The surface this antibody Fv covers is mostly helical, part of a bacterial helix-turn-helix transcriptional regulator. It is rich in arginines, glutamines and threonines, with a loop that offers a lysine and a tyrosine.

The target sequence is: MDKLRIVNDIRTLRFLSGEMTQTQLGHRVGLTRQTIAAIESGKYSPSLEAAFRIAEVFGKRIDEVFRHESPDVKPDVKPDTKRDDSGRHAPAASTRA

The starting Fv is: VH: QVQLVQSGAEVKKPGSSVKVSCKASGGSSDDFLISWVRQAPGQGLEYLGDVDPDYGETNYNKKFKGRVTITADKSTSTAYMELSSLRSEDTAVYYCARGGYDSGDEPTPFEYWGQGTMVTVSS VL: DVVMTQSPLSLPVTLGQPASISCRSSQSLTGYYLKGVLNWFQQRPGQSPRRLIYKISNRDSGVPDRFSGSGSGTDFTLKISRVEAEDVGVYYCMQDLHVPPTFGQGTKLEIK

In silico complex, binder last:
């Protein structure tokens, strides 16, 4: 039976938060990189507690990170204001079309 | 039923590079990290790195930093691992592996393994 | 890196007898929401590794119930209640909480 579709902005929020990696987010919230990747894809729904902890990493409410059905409006975070951790890089493996 | 099929054995000279492929079939390959693990003759298992096929995001064992490049082609359900500047100690069987879900639909690591690809580095 | 230490490294066992393999991690494998990011793999001679146990104690589909996992913190155990000929191979524990994932050295199980 099809479930309610849950979408999230985690990938975007990670990049805007100093290009945080999946590994770094997982470390912050006590989840494996495998689990973070599955959550980001939208094919695995985290527990409610995990969802709150993820939102807390980004200083957001849970409904600013996770939304059901279809996204109405994504949060606009201006990219010219950066967290000052050591440099993070966007995924550089763009060798495929 | 997920299957991971790897490219064939390779014999390489020191200083060259090798690229091993891993094609997934029988399930969605796009849901999970594709990881690479090697095993030198008579030795244990050693993680090299992984890739998220959906976004191309990678993670590498820092031991191999600068020599390992892992990529994925979502359209062909194939991941690749390239190891450069080969040395004799890189002689090993290279495995790809993928996660899965348990009965409660939670992600679990390293559930499916490819058949392995022998890479021999010799003069 | 988290070091995973297995004991014994060689385990000769008489058919039908129990076997026990220990795995110790250099760091606790307890996370906020993750219990048991400790996994066990079997590698039969000439084959790829096969996952047996995930999250400390959960058997994968098709794994006989004579295999069981237990443990917490830094100390973990794989038990085989009654060893069969098909159990010959090398057994590895692996942690997937701390980056990079790391494996134990392996325990070679042989029939006496």
């Amino acid at each position: 039976m099809d479930k309610l579709r849950i979408v999230n902005d985690i990938r975007t929020l990670r990049f805007l938060s100093g290009e945080m990696t999946q590994t770094q987010l997982g470390h912050r919230v006590g989840l494996t990189r495998q689990t973070i990747a599955a959550i980001e894809s939208g094919k695995y729904s985290p527990s409610l507690e995990a969802a709150f902890r993820i939102a807390e990493v980004f200083g957001k409410r849970i409904d600013e990170v996770f939304r059901h059905e279809s996204p109405d409006v994504k949060p606009d975070v201006k990219p010219d204001t950066k967290r000052d951790d050591s440099g993070r890089h966007a995924p550089a493996a763009s060798t495929r079309a | 039923q997920v299957q991971l099929v790897q490219s064939g054995a390779e014999v390489k000279k020191p200083g060259s590079s090798v690229k091993v492929s891993c094609k997934a079939s029988g399930g969605s390959s796009d849901d999970f990290l594709i990881s690479w693990v090697r095993q030198a003759p008579g030795q244990g298992l050693e993680y090299l790195g992984d890739v998220d096929p959906d976004y191309g995001e990678t993670n590498y064992n820092k031991k191999f930093k600068g020599r390992v490049t892992i990529t994925a082609d979502k359209s062909t359900s194939t991941a690749y691992m390239e190891l450069s500047s080969l040395r004799s100690e890189d002689t090993a069987v290279y495995y790809c592996a993928r996660g899965g879900y348990d009965s409660g639909d939670e992600p679990t690591p390293f559930e499916y393994w490819g058949q392995g690809t022998m890479v021999t580095v010799s003069s | 890196d988290v070091v995973m230490t297995q004991s014994p490294l060689s385990l000769p066992v008489t058919l039908g007898q129990p076997a026990s393999i220990s795995c110790r991690s250099s760091q606790s494998l307890t996370g906020y929401y993750l219990k048991g990011v400790l996994n066990w793999f079997q590698q039969r001679p000439g084959q790829s590794p096969r996952r047996l146990i995930y999250k400390i104690s959960n058997r994968d589909s098709g794994v006989p119930d004579r295999f069981s996992g237990s443990g917490s913190g830094t100390d973990f155990t794989l038990k085989i209640s009654r060893v069969e000929a098909e159990d010959v191979g090398v057994y590895y524990c692996m942690q997937d909480l701390h980056v990079p994932p790391t494996f134990g050295q392996g325990t070679k199980l042989e029939i006496k």

Binder residues are marked HC for heavy chain or LC for light chain, and are numbered sequentially along each chain. All the structures here are computed, and every outcome is a prediction from the modelled interface, with nothing measured. Each round ranks a variant against the parent sequence, the best design up to that point.

What happens with HC Pro107Met, in CDR-H3? The change is predicted to diminish binding. The proline rests against target Thr35 and Tyr44, and with methionine the model cannot place the binder reliably. The compact ring may both fit this spot and hold the loop in shape.

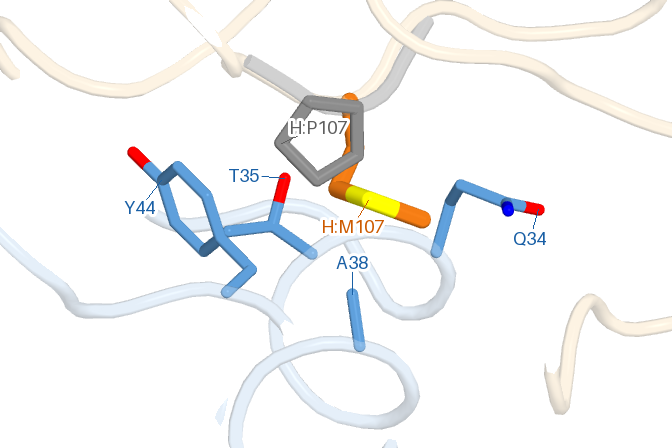
HC Pro107Met is overlaid on the parent's pose near target Thr35 and Tyr44, with the old side chain gray, the new one orange and target residues blue. Dashes in these pictures mark polar contacts in a single prediction; a bond that most other predictions lack is treated as absent in the text.

How does LC Tyr32Asn fare, in CDR-L1? Predicted binding is about the same, and the parent sequence stays. The tyrosine lies against target Arg53, while asparagine finds no lasting partner, which suggests that this contact contributes little.

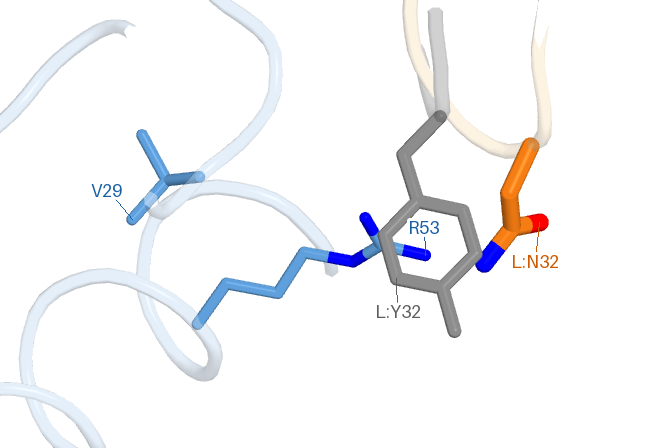
LC Tyr32Asn is shown with target Val29 and Arg53.

What does a positive charge do in CDR-H2, with HC Asn59Lys? It brings a predicted loss. The asparagine sits against target Arg33, and the lysine variant has no dependable pose. Repulsion between lysine and arginine is a plausible cause.

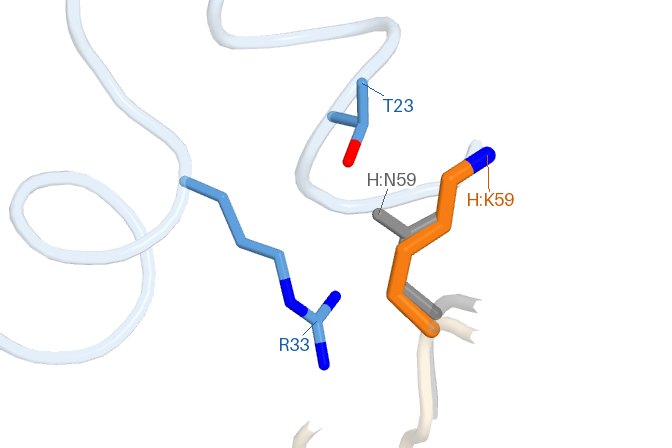
HC Asn59Lys appears beside target Thr23 and Arg33.

And a longer amide at the same position, HC Asn59Gln? This is predicted to boost binding, and it enters the parent sequence. Glutamine keeps the contact with target Arg33 and adds a hydrogen bond to target Thr23. Its extra methylene probably supplies the reach, without bringing a charge.

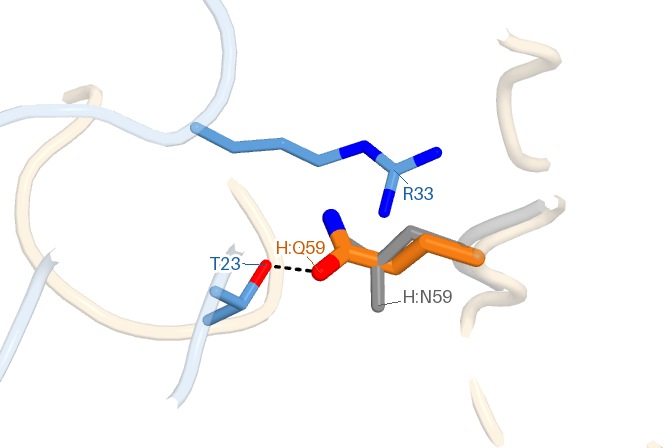
HC Asn59Gln appears beside target Thr23 and Arg33.

What follows from HC Glu57Tyr, also in CDR-H2? The predicted loss is large. In the parent, the glutamate forms a salt bridge with target Arg14 and a hydrogen bond to the backbone of target Gln22, while its own backbone bonds to target Arg33. With a bulky, neutral ring there, the model finds no convincing complex.

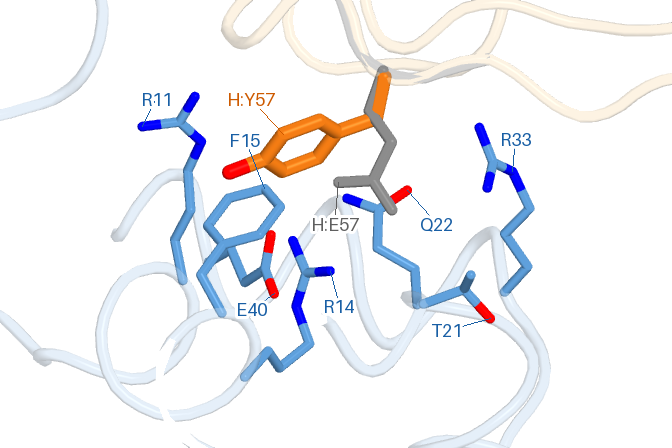
HC Glu57Tyr is overlaid on the parent's pose near target Arg14, Gln22 and Arg33.

What about a flexible side chain nearer glutamate's size, HC Glu57Met? This variant too is far less likely to bind, by the model, and its placement is uncertain. Neither replacement can form the salt bridge, so the carboxylate seems to be what counts, even with target Glu40 close by.

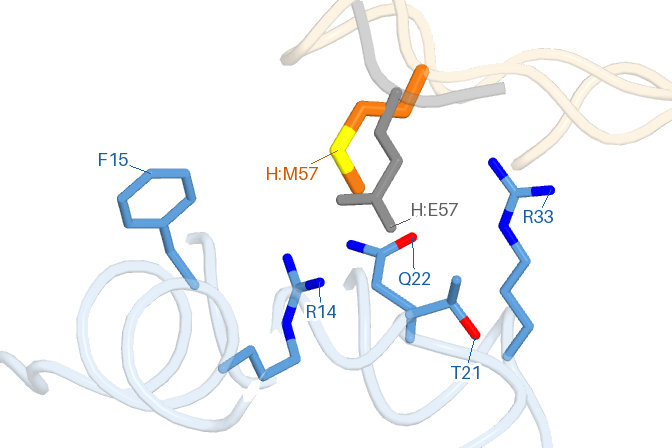
HC Glu57Met is shown with target Arg14, Gln22 and Arg33.

How does CDR-H1 respond to HC Leu33Gln? The change is predicted to diminish binding. Leucine touches target Arg33, Gln34 and Ala37, whereas glutamine keeps only the arginine. LC Asp96 gains a hydrogen bond to target Gln34, but HC Glu106 loses its bond to target Tyr44, and HC Asp50 its packing against target Arg33. This stretch of helix appears to prefer a nonpolar partner.

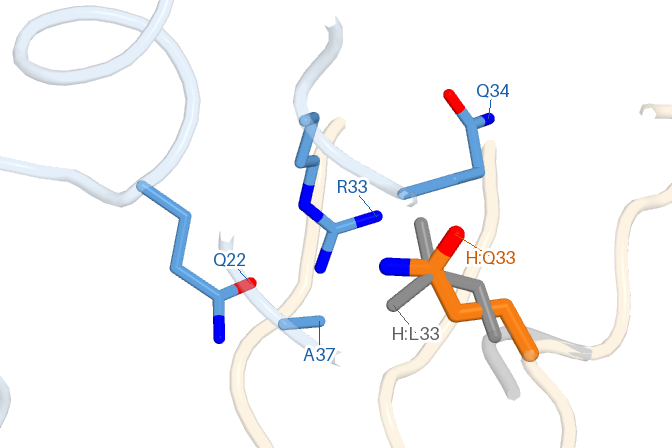
HC Leu33Gln faces target Arg33, Gln34 and Ala37.

What if HC Asp31Gln and HC Pro107Ser come together? The pair gives a predicted loss. The aspartate's salt bridge to target Lys43 gives way to glancing contacts. Serine hydrogen-bonds to target Thr35 and the backbone of target Gln34, but gives up the proline's packing against target Ala38 and Tyr44. The new bonds apparently fail to repay what is lost, though neither change can be blamed alone.

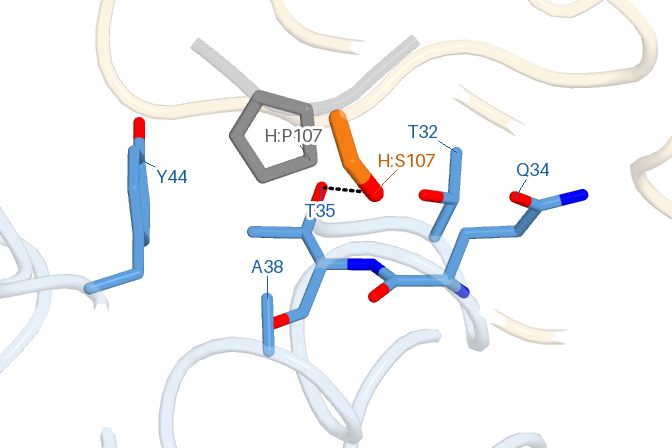
HC Pro107Ser is shown with target Gln34, Thr35, Ala38 and Tyr44.

Where do HC Tyr55Asp and LC Tyr33Gln, made together, leave the design? Predicted binding is essentially level, and neither is kept. Like the tyrosine it replaces, the CDR-H2 aspartate lies against target Arg11. It adds salt bridges to target Arg11 and Arg14, but also sits near the like charge of target Glu40. In CDR-L1, the tyrosine's contact with target Gly30 is replaced by a faint one with target Glu49. Gains and costs may cancel.

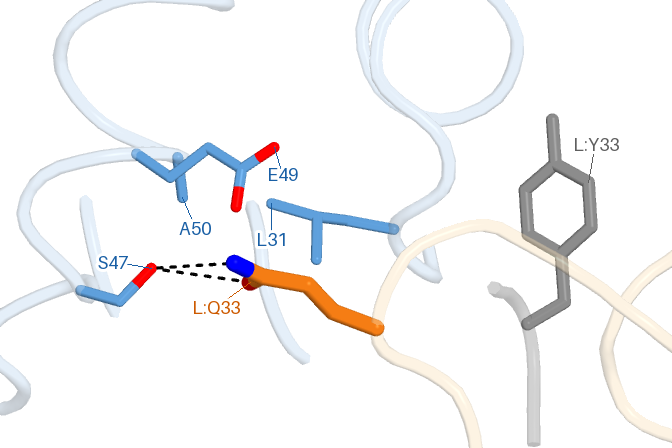
LC Tyr33Gln is shown near target Leu31 and Glu49, with the old binder overlaid on the new pose.

What does a larger residue do in CDR-H2, with HC Thr58Tyr? The variant is less likely to bind, by the model. Both side chains only graze target Arg33. HC Asp50 stops packing against that arginine, but this also happened in the previous round with no net cost, so the contacts leave the result unexplained.

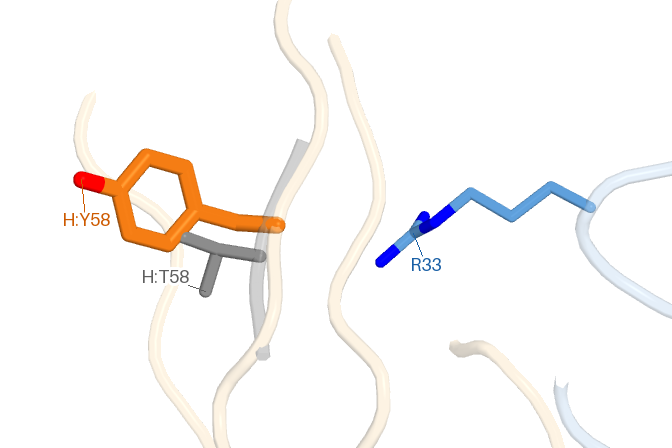
HC Thr58Tyr appears with target Arg33.

And removing a side chain in CDR-H3, with HC Asp105Gly? Predicted binding hardly moves, so the parent sequence stands. Aspartate and glycine alike merely brush target Tyr44, which suggests that this acid does little at the interface.

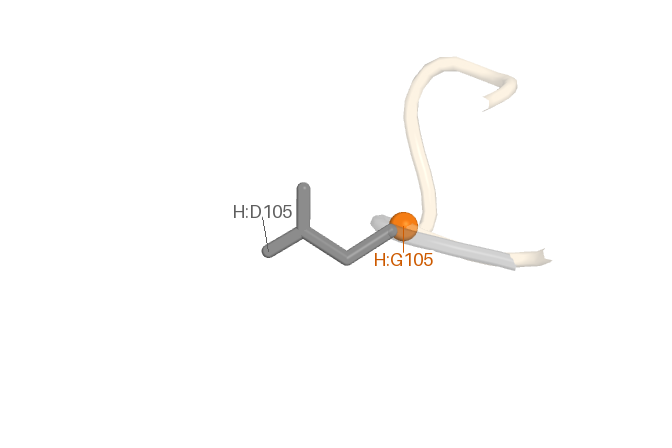
HC Asp105Gly is shown with no target residue near enough to draw.

What comes of HC Leu33Lys, back in CDR-H1? It is predicted to diminish binding sharply. Where leucine covers target Arg33, Gln34 and Ala37, lysine leaves the model without a trustworthy pose. Like glutamine, it presumably spoils a nonpolar fit, and a positive charge beside the arginine may explain the heavier cost.

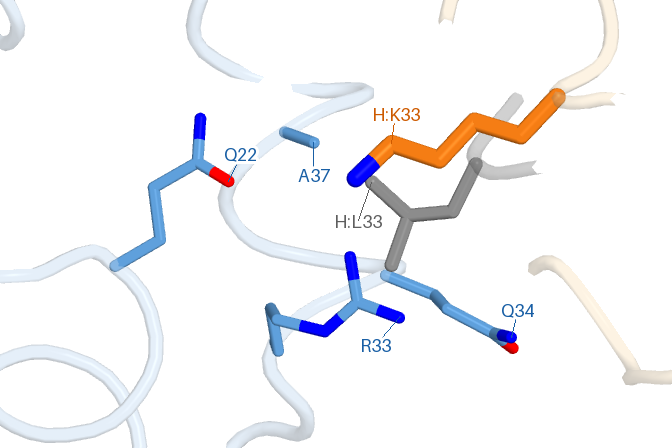
HC Leu33Lys faces target Arg33, Gln34 and Ala37.

How do HC Asp50Asn and HC Asp52Gly fare as a pair in CDR-H2? They bring a large predicted loss. In the parent, HC Asp50 forms a salt bridge with target Arg33 and HC Asp52 hydrogen-bonds to target Gln22. The variant cannot be placed with confidence, probably because this polar network is disrupted, but the round does not separate the two changes.

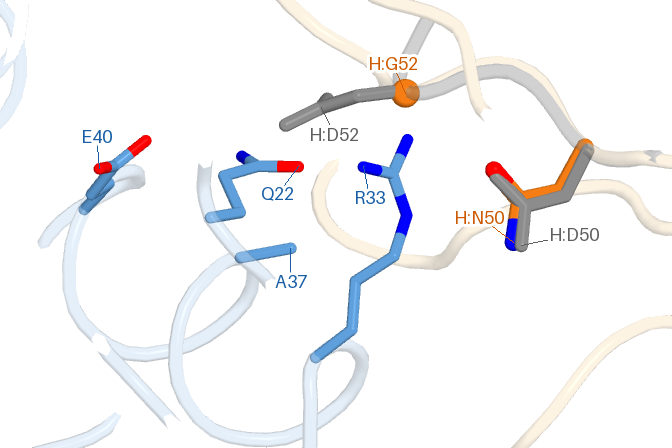
HC Asp50Asn and HC Asp52Gly are overlaid on the parent's pose near target Gln22, Arg33 and Glu40.

What about HC Asp105Met with HC Pro107Arg, both in CDR-H3? By the model, this variant is much less likely to bind. The aspartate scarcely meets the target, while the proline nestles against target Thr35, Ala38 and Tyr44, and no reliable complex emerges once both are replaced. Earlier rounds make the proline's removal the likelier cause, though the methionine may contribute.

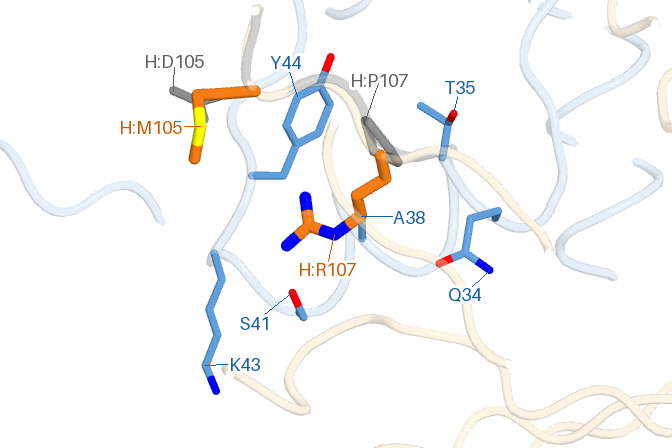
HC Asp105Met and HC Pro107Arg are overlaid on the parent's pose near target Thr35, Ala38 and Tyr44.

What does reversing a charge in CDR-L1 do, with LC Lys35Glu? It yields a predicted gain and is carried forward. The lysine has no stable contact, whereas glutamate settles against target Leu31 and Thr32. It hydrogen-bonds to the side chain and backbone of target Thr32 and to target Thr35, and its neighbor LC Leu34 gains a backbone bond with target Gly30. A carboxylate can accept hydrogen bonds from hydroxyls and backbone amides as lysine cannot, which likely explains the gain.

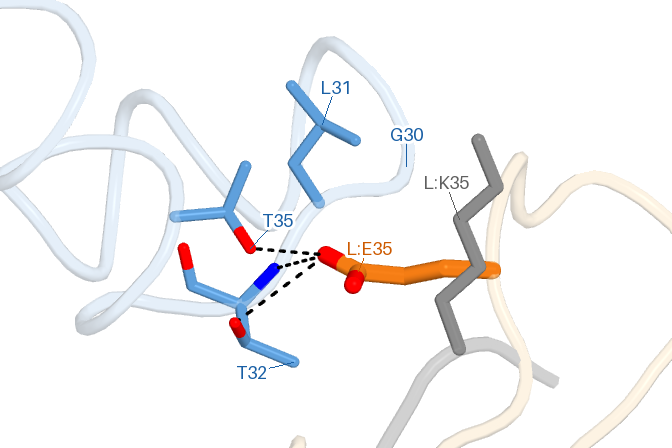
LC Lys35Glu is shown with target Gly30, Leu31, Thr32 and Thr35.

What happens when CDR-L3 takes both LC Leu97Tyr and LC Val99Tyr? Together they are predicted to boost binding, and both join the parent sequence. LC Tyr97 keeps the leucine's contacts with target His27 and adds a hydrogen bond to that residue's backbone. LC Tyr99 lies against target Arg33, where the valine met target Thr23. Elsewhere, HC Asp30 and HC Glu57 gain salt bridges to target Lys43 and Arg11 respectively, while HC Glu57 lets go of target Gln22. Tyrosine's hydroxyl and broad ring may both help, but the credit cannot be divided.

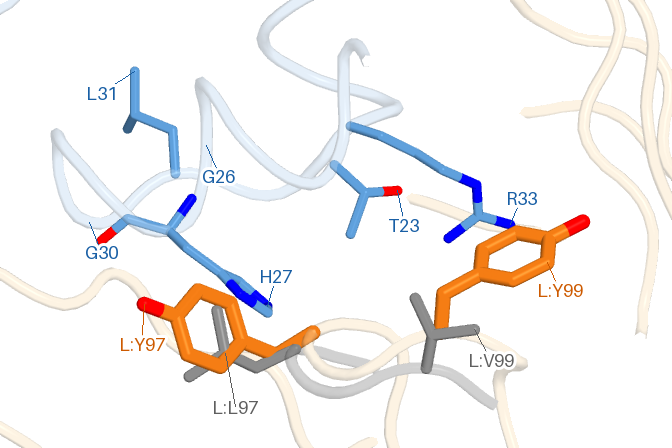
LC Leu97Tyr and LC Val99Tyr appear with target Thr23, His27 and Arg33.

How does HC Asp52Ser fare in CDR-H2? The result is a predicted loss. Serine removes a negative charge near target Glu40, but it also drops the hydrogen bond to target Gln22 and makes no consistent contact of its own. Among other shifts, LC Tyr99 comes away from target Arg33. The aspartate's bond seems to be worth more than any repulsion it brings.

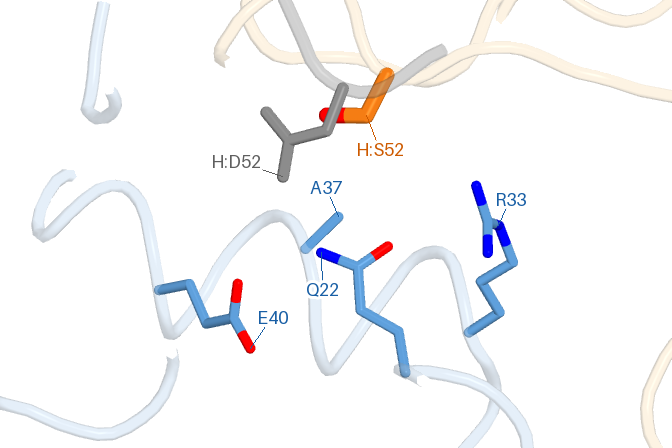
HC Asp52Ser is shown with target Gln22, Arg33 and Glu40.

What does an acid do in CDR-L1, with LC Tyr33Glu? It is predicted to diminish binding. The tyrosine now rests against target Glu49 and Arg53, and glutamate holds on to neither, while nearby LC Leu34 and LC Glu35 lose contacts with target Gly30. Glutamine here was tolerated in an earlier pair, so repulsion from target Glu49 may matter, though that round had a different parent and a second change.

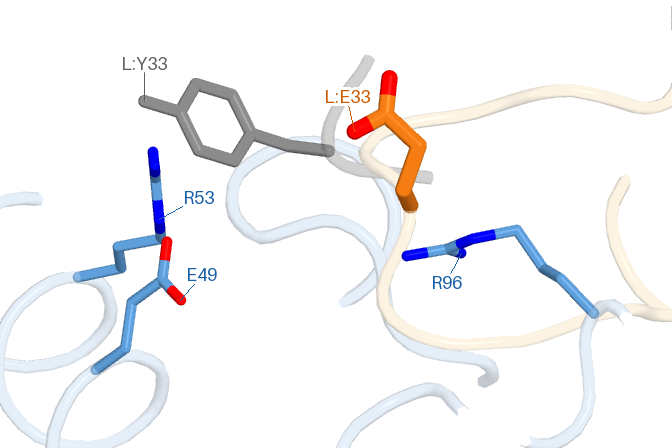
LC Tyr33Glu appears with target Glu49 and Arg53.

The best design of the series carries HC Asn59Gln, LC Lys35Glu, LC Leu97Tyr and LC Val99Tyr. By the model, it is far more likely to bind than the start, and its interface is predicted with confidence.

Its sequence is: VH: QVQLVQSGAEVKKPGSSVKVSCKASGGSSDDFLISWVRQAPGQGLEYLGDVDPDYGETQYNKKFKGRVTITADKSTSTAYMELSSLRSEDTAVYYCARGGYDSGDEPTPFEYWGQGTMVTVSS VL: DVVMTQSPLSLPVTLGQPASISCRSSQSLTGYYLEGVLNWFQQRPGQSPRRLIYKISNRDSGVPDRFSGSGSGTDFTLKISRVEAEDVGVYYCMQDYHYPPTFGQGTKLEIK

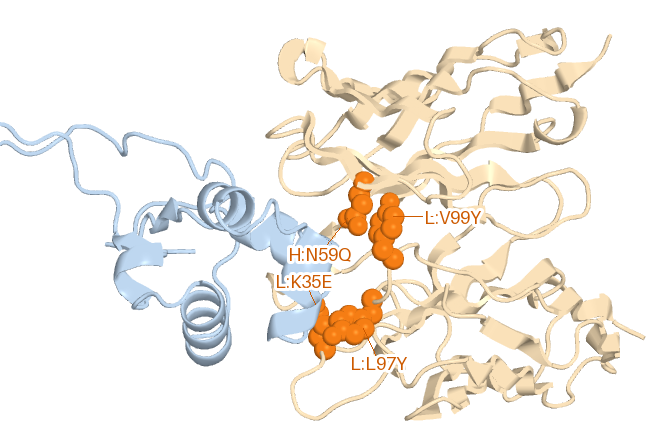
The whole final complex shows the target in pale blue and the binder in pale orange, with side chains that differ from the start as orange spheres.

So what does this target want from a binder? The predictions favor an acidic CDR-H2, with HC Asp50 facing target Arg33, HC Glu57 facing target Arg11 and Arg14, and HC Asp52 bonding to target Gln22. Beside them, they favor a neutral amide long enough to reach target Thr23, HC Gln59. Nonpolar packing comes from HC Leu33 along the helix bearing target Arg33, and from HC Pro107 against target Thr35, Ala38 and Tyr44.

On the light chain, the predictions favor a hydrogen-bond acceptor, LC Glu35, at target Thr32 and Thr35. They also favor tyrosines, with LC Tyr33 against target Glu49 and Arg53, and the pair LC Tyr97 and LC Tyr99 at target His27 and Arg33. LC Tyr32 and HC Asp105 each tolerate the one replacement tested alone. The things to avoid, by the model, are lysines near target Arg33, stripping the acids from CDR-H2, replacing HC Pro107, and placing an acid beside target Glu49.